Student: The target is Ybl138 from Escherichia coli: MGRFQDGFRNGKKNIVSYYGNLLRVYLSSPVWSLVNYSLRHSQLESVSGFIAYRQKQMHTLKEIIAKPRLTGREFHDVRKIISQQVSYYDTLRSLDPENKEALQISRFLAAINGLMGDKHDDMVADDMENRQSYDAPMALDSDIRQRLELLISRFPL

The starting minibinder is: DEGFLEMVEELAGNMKTSLYYMKKALDETPPEAFPEDRAFYNEAFSKYEILVAFAKRLKAKIEAAQ

Tutor: All structures and binding outcomes here are computer predictions, not measurements.

Student: In the binder, Leu11 touches target Tyr26, Ser29, Val31 and Trp32, and Met15 touches target Leu23, Tyr26 and Leu27. What happens with leucine 11 to phenylalanine and methionine 15 to asparagine?

Tutor: Predicted affinity falls sharply, so the starting design remains our template, the best design so far. No reliable pose emerges, but short, polar asparagine probably suits this hydrophobic patch poorly, and phenylalanine may crowd it.

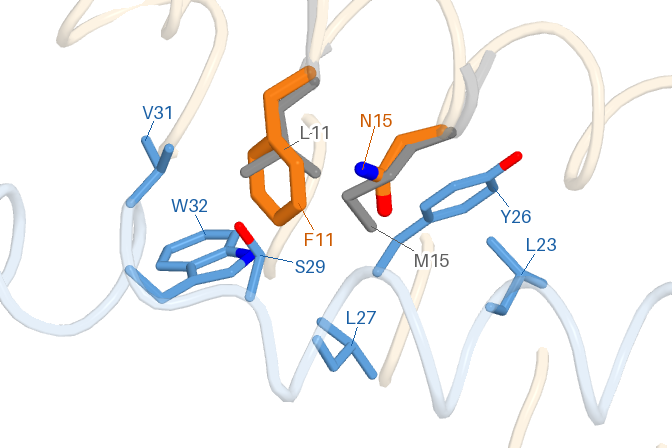
Leucine 11 to phenylalanine and methionine 15 to asparagine are overlaid on the template's pose, old side chains gray and new orange, with target residues including Tyr26 and Trp32 blue. Here and below, any dashes link polar atoms that lie close in one sampled model; only those that persist from model to model count as bonds in the text.

Student: What about leucine 26 to methionine and aspartate 37 to valine? Both original residues touch target Val16, and the aspartate forms a salt bridge with target Lys13.

Tutor: This mutant is predicted to weaken binding. Both replacements still reach that valine, but the binder shifts and the salt bridge disappears, which may explain the loss.

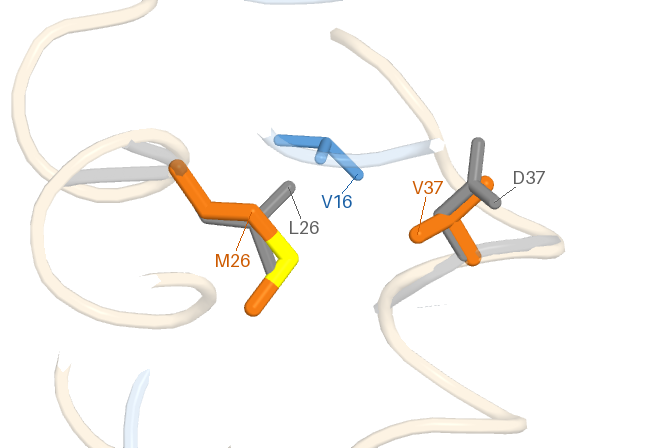
Leucine 26 to methionine and aspartate 37 to valine appear beside target Val16.

Student: Binder Met7 contacts target Val31, while Phe34, in the binder's loop, lies against target Arg9, Lys12 and Lys13. How do methionine 7 to leucine and phenylalanine 34 to glutamate fare?

Tutor: Predicted affinity falls. Leucine keeps its contact, but glutamate only grazes target Lys13 in a shifted pose. Opposite charge apparently cannot replace a ring resting on those long side chains.

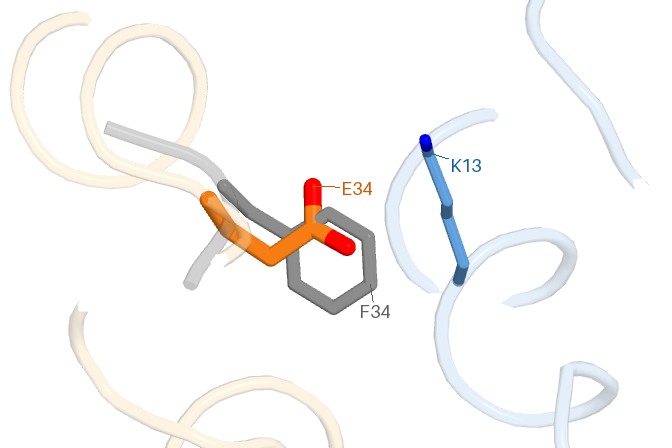
Phenylalanine 34 to glutamate is shown with target Lys13.

Student: And phenylalanine 54 to methionine with lysine 56 to asparagine, in the second helix? The phenylalanine touches target Val35, Ser38 and Leu39, and the lysine has no lasting partner.

Tutor: Predicted affinity rises, and this mutant becomes the template. Methionine keeps those contacts, while asparagine hydrogen-bonds to target Ser87, including its backbone, and Thr91. The binder shifts, and its Asp1 gains a hydrogen bond to target Ser42. The new bonds plausibly help, though neither mutation is tested alone.

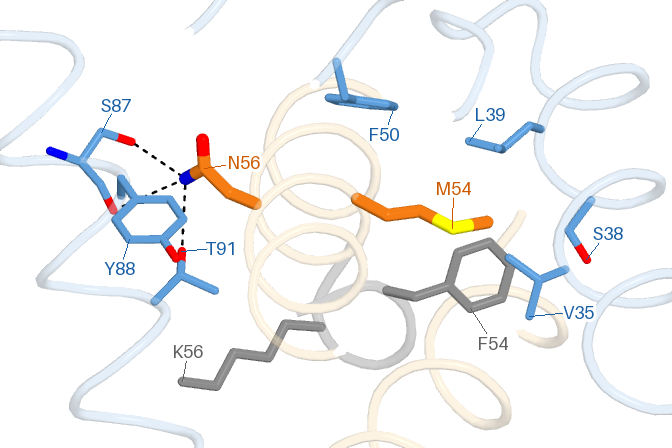
Phenylalanine 54 to methionine and lysine 56 to asparagine appear with target Val35, Leu39, Ser87 and Thr91.

Student: Binder Ala25 sits against target Ile15, and binder Ile50 against target Val47 and Ile51. What do alanine 25 to glutamine and isoleucine 50 to arginine do?

Tutor: They are predicted to weaken binding greatly. Glutamine adds a hydrogen bond to target Lys12, but the pose changes and arginine lies against target Leu39 instead. Its charge is probably unwelcome at the isoleucine's hydrophobic site.

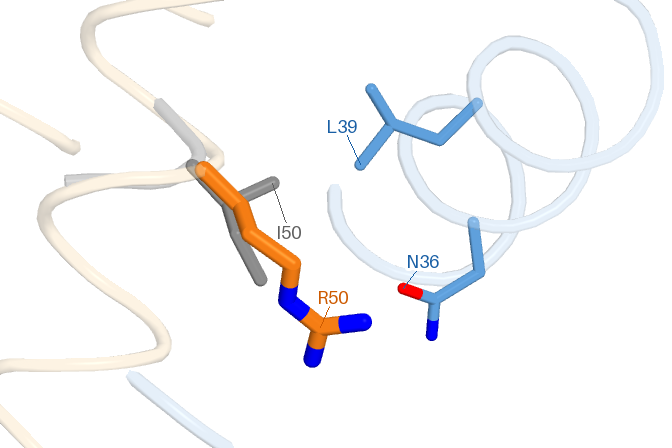
Isoleucine 50 to arginine is shown with target Asn36 and Leu39.

Student: How about methionine 15 to tyrosine and aspartate 37 to tryptophan? The methionine contacts target Leu23, Tyr26 and Leu27, and the aspartate now touches only target Val16.

Tutor: The pair is predicted to strengthen binding and joins the template. Tyrosine keeps the packing and hydrogen-bonds to target Trp32 and the backbone of target Tyr26. Tryptophan spreads across target Val16, Ser17, Gly20 and Arg24, where glycine likely leaves room for its broad ring. Either mutation, or both, could be responsible.

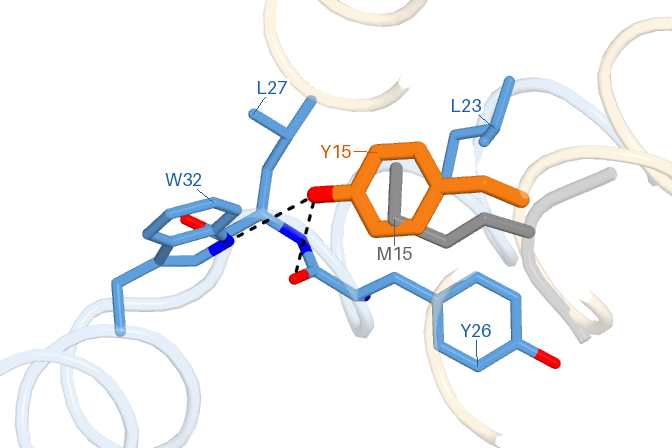
Methionine 15 to tyrosine appears among target Leu23, Tyr26, Leu27 and Trp32.

Student: Binder Asn14 rests on target Tyr26, and binder Asn56 bonds to target Ser87 and Thr91. What follows from asparagine 14 to glutamate and asparagine 56 to glutamine?

Tutor: Predicted affinity falls steeply. Glutamate gains a hydrogen bond to that tyrosine, but glutamine merely brushes target Gln84 and Ser87. Its extra carbon seems to put the amide out of position for bonding.

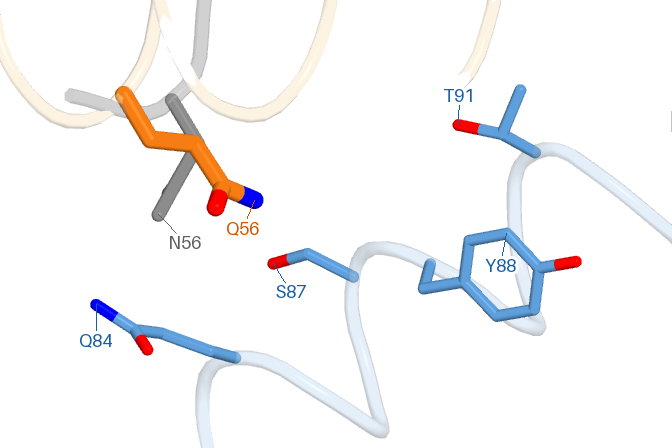
Asparagine 56 to glutamine is shown with target Gln84, Ser87, Tyr88 and Thr91.

Student: What about phenylalanine 4 to leucine and lysine 47 to threonine? The ring touches target Ser38, Leu39 and Ser42, and the lysine touches target Leu27 and Trp32.

Tutor: Binding is predicted to weaken a great deal. Threonine retains both partners, but leucine reaches only target Ser38, and binder Tyr15 loses its bond to target Trp32. Both losses may matter.

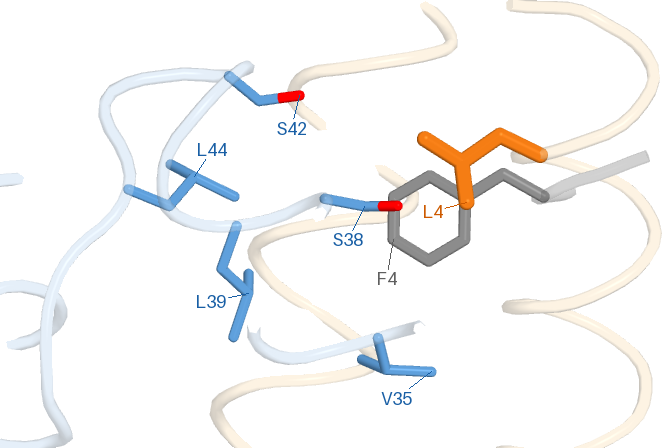
Phenylalanine 4 to leucine appears near target Ser38, Leu39 and Ser42.

Student: Binder Lys16 makes a salt bridge with target Asp96, and binder Tyr21 leans on target Tyr19. How do lysine 16 to tyrosine and tyrosine 21 to leucine compare?

Tutor: Predicted affinity falls far below the template's. The mutant cannot be placed with confidence, so I can only infer that removing a charge pair and an aromatic contact together is costly.

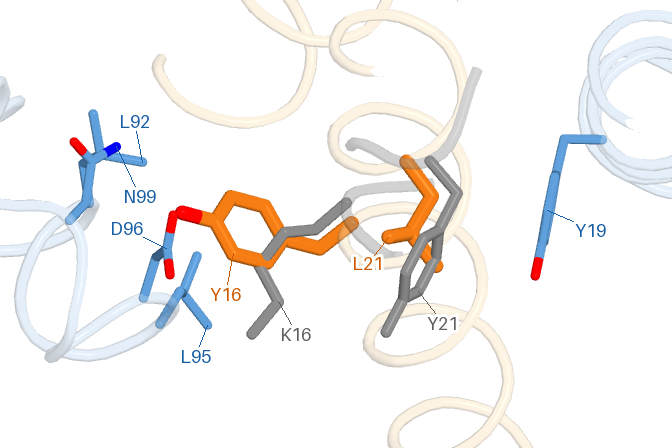
Lysine 16 to tyrosine and tyrosine 21 to leucine are overlaid on the template's pose near target Asp96 and Tyr19.

Student: And methionine 22 to leucine with arginine 57 to isoleucine? The methionine covers target Val16, Tyr19 and Gly20. The arginine touches target Leu44 and Phe50 and pairs with target Glu45.

Tutor: These are predicted to weaken binding severely, and the pose is uncertain. Isoleucine cannot form the salt bridge, and branched leucine may fit less well than flexible methionine.

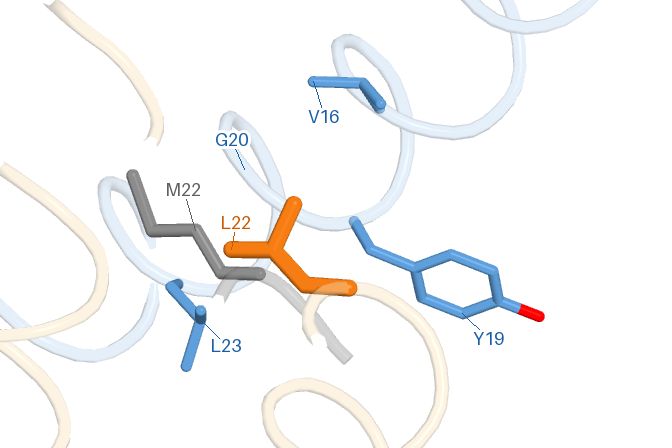
Methionine 22 to leucine is shown with target Val16, Tyr19, Gly20 and Leu23.

Student: Binder Phe4 spans target Ser38, Leu39 and Ser42, and binder Glu28 forms a salt bridge with target Lys12. What comes of phenylalanine 4 to isoleucine and glutamate 28 to leucine?

Tutor: There is a large fall in predicted affinity. Leucine still touches the lysine, without the charge pairing. Isoleucine reaches only target Ser38, as leucine does at position 4, suggesting that this site needs the ring's reach.

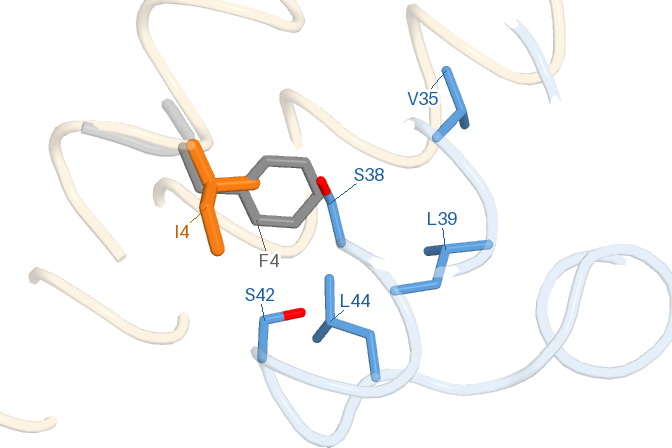
Phenylalanine 4 to isoleucine appears near target Ser38, Leu39 and Ser42.

Student: What about proline 30 to tyrosine and leucine 58 to isoleucine? The proline skims target Arg9, and the leucine rests against target Leu44.

Tutor: Predicted affinity falls sharply. Tyrosine hardly reaches target Met1, isoleucine loosens the contact with target Leu44, and binder Asn56 loses its bonds to target Ser87. Altered branching or a less rigid loop might unsettle the second helix.

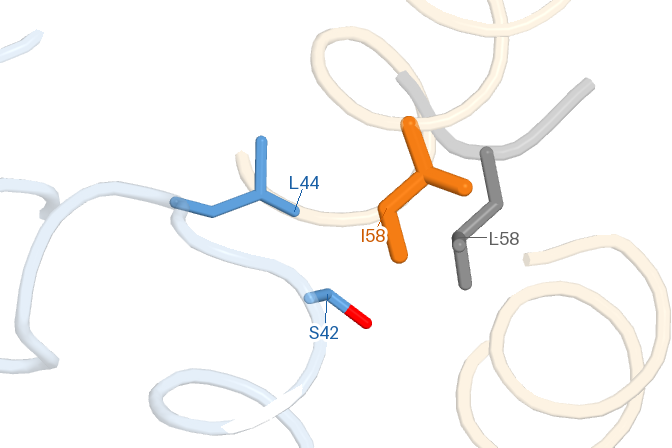
Leucine 58 to isoleucine is shown with target Ser42 and Leu44.

Student: Binder Phe34 now contacts target Lys13, and binder Leu51 contacts target Trp32. How do phenylalanine 34 to serine and leucine 51 to aspartate fare?

Tutor: They are predicted to weaken binding greatly, leaving no trustworthy pose. Burying a negative charge against tryptophan is probably costly, and serine offers little of phenylalanine's packing surface.

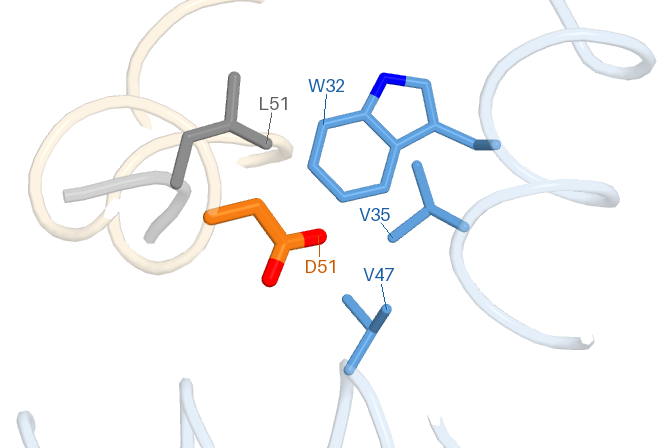
Leucine 51 to aspartate is overlaid on the template's pose beside target Trp32, Val35 and Val47.

Student: Methionine 54 to phenylalanine and asparagine 56 to lysine restore the starting residues. The methionine now touches target Trp32, Val35, Leu39 and Phe50, and the asparagine bonds to target Ser87 and Thr91. What happens?

Tutor: Predicted affinity falls a long way. The binder shifts, phenylalanine returns to target Val35, Ser38 and Leu39, and lysine finds no stable partner. This suggests that methionine and asparagine, as a pair, help seat the second helix.

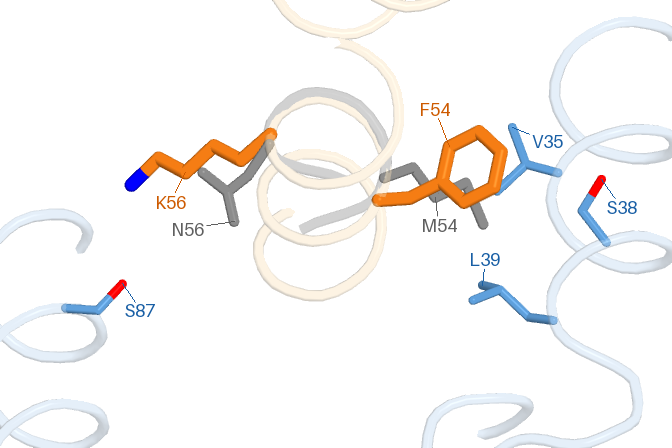
Methionine 54 to phenylalanine and asparagine 56 to lysine appear with target Val35, Ser38, Leu39 and Ser87.

Student: And serine 18 to methionine with tryptophan 37 to leucine? The serine touches target Tyr19 and Leu23, and the tryptophan covers target Val16, Ser17, Gly20 and Arg24.

Tutor: This mutant is predicted to weaken binding substantially. Methionine adds contacts with target Leu22 and Tyr26, but leucine keeps only target Val16, and binder Leu19 loses target Leu23. Losing the broad ring may outweigh any gain, or methionine may itself crowd its neighbors.

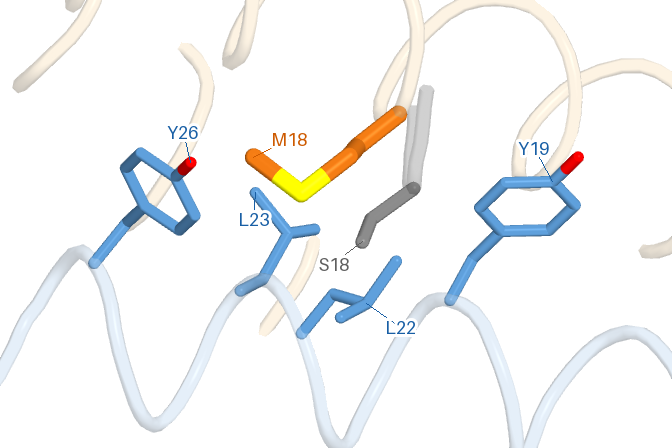
Serine 18 to methionine is shown with target Tyr19, Leu22, Leu23 and Tyr26.

Student: The binder's Leu19 and Ala44 both touch target Leu23. What do leucine 19 to alanine and alanine 44 to tryptophan do?

Tutor: Predicted affinity falls steeply. With no dependable pose, contacts cannot explain why, though alanine may leave a gap while tryptophan overfills a tight space.

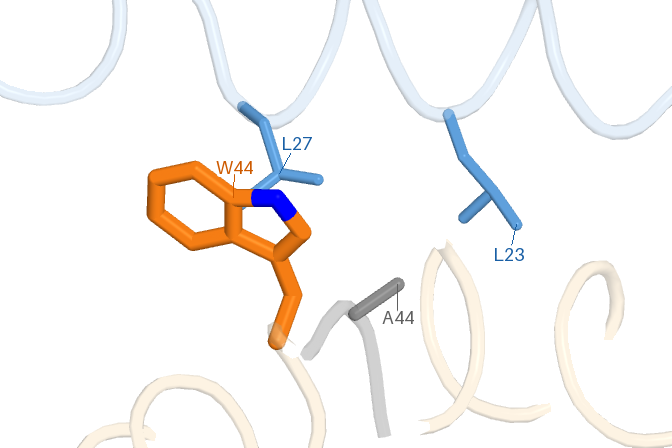
Alanine 44 to tryptophan is overlaid on the template's pose near target Leu23 and Leu27.

Student: Which design comes out best?

Tutor: The template carrying methionine 15 to tyrosine, aspartate 37 to tryptophan, phenylalanine 54 to methionine and lysine 56 to asparagine. Its predicted affinity is far above the starting design's, and its interface is modelled with confidence.

Its sequence is: DEGFLEMVEELAGNYKTSLYYMKKALDETPPEAFPEWRAFYNEAFSKYEILVAMANRLKAKIEAAQ

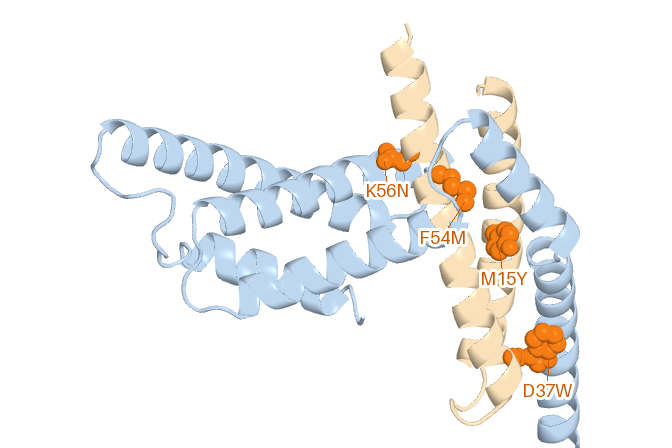
The final complex shows the target in pale blue and the binder in pale orange, with side chains that differ from the start as orange spheres.

Student: So what does this target want from a binder?

Tutor: The mutations come in pairs, so individual preferences are inferred. The predictions favor broad hydrophobic coverage of the target's helices, with aromatic binder residues at several sites: Phe4 against target Leu39, Tyr15 packing against target Leu23 and Leu27 while bonding to target Trp32, and Trp37 over target Gly20. They also favor flexible Met54 on the binder near target Val35 and Phe50, together with the short amide of binder Asn56 bonding to target Ser87 and Thr91.

Elsewhere they favor keeping the binder's Phe34, Met22 and Leu58 for packing, and its Lys16, Glu28 and Arg57 opposite target Asp96, Lys12 and Glu45, respectively. They disfavor charges at binder positions 50 and 51, smaller aliphatic residues at 4 and 37, a short polar residue at 15, longer side chains at 56 and, more tentatively, bulk at 44.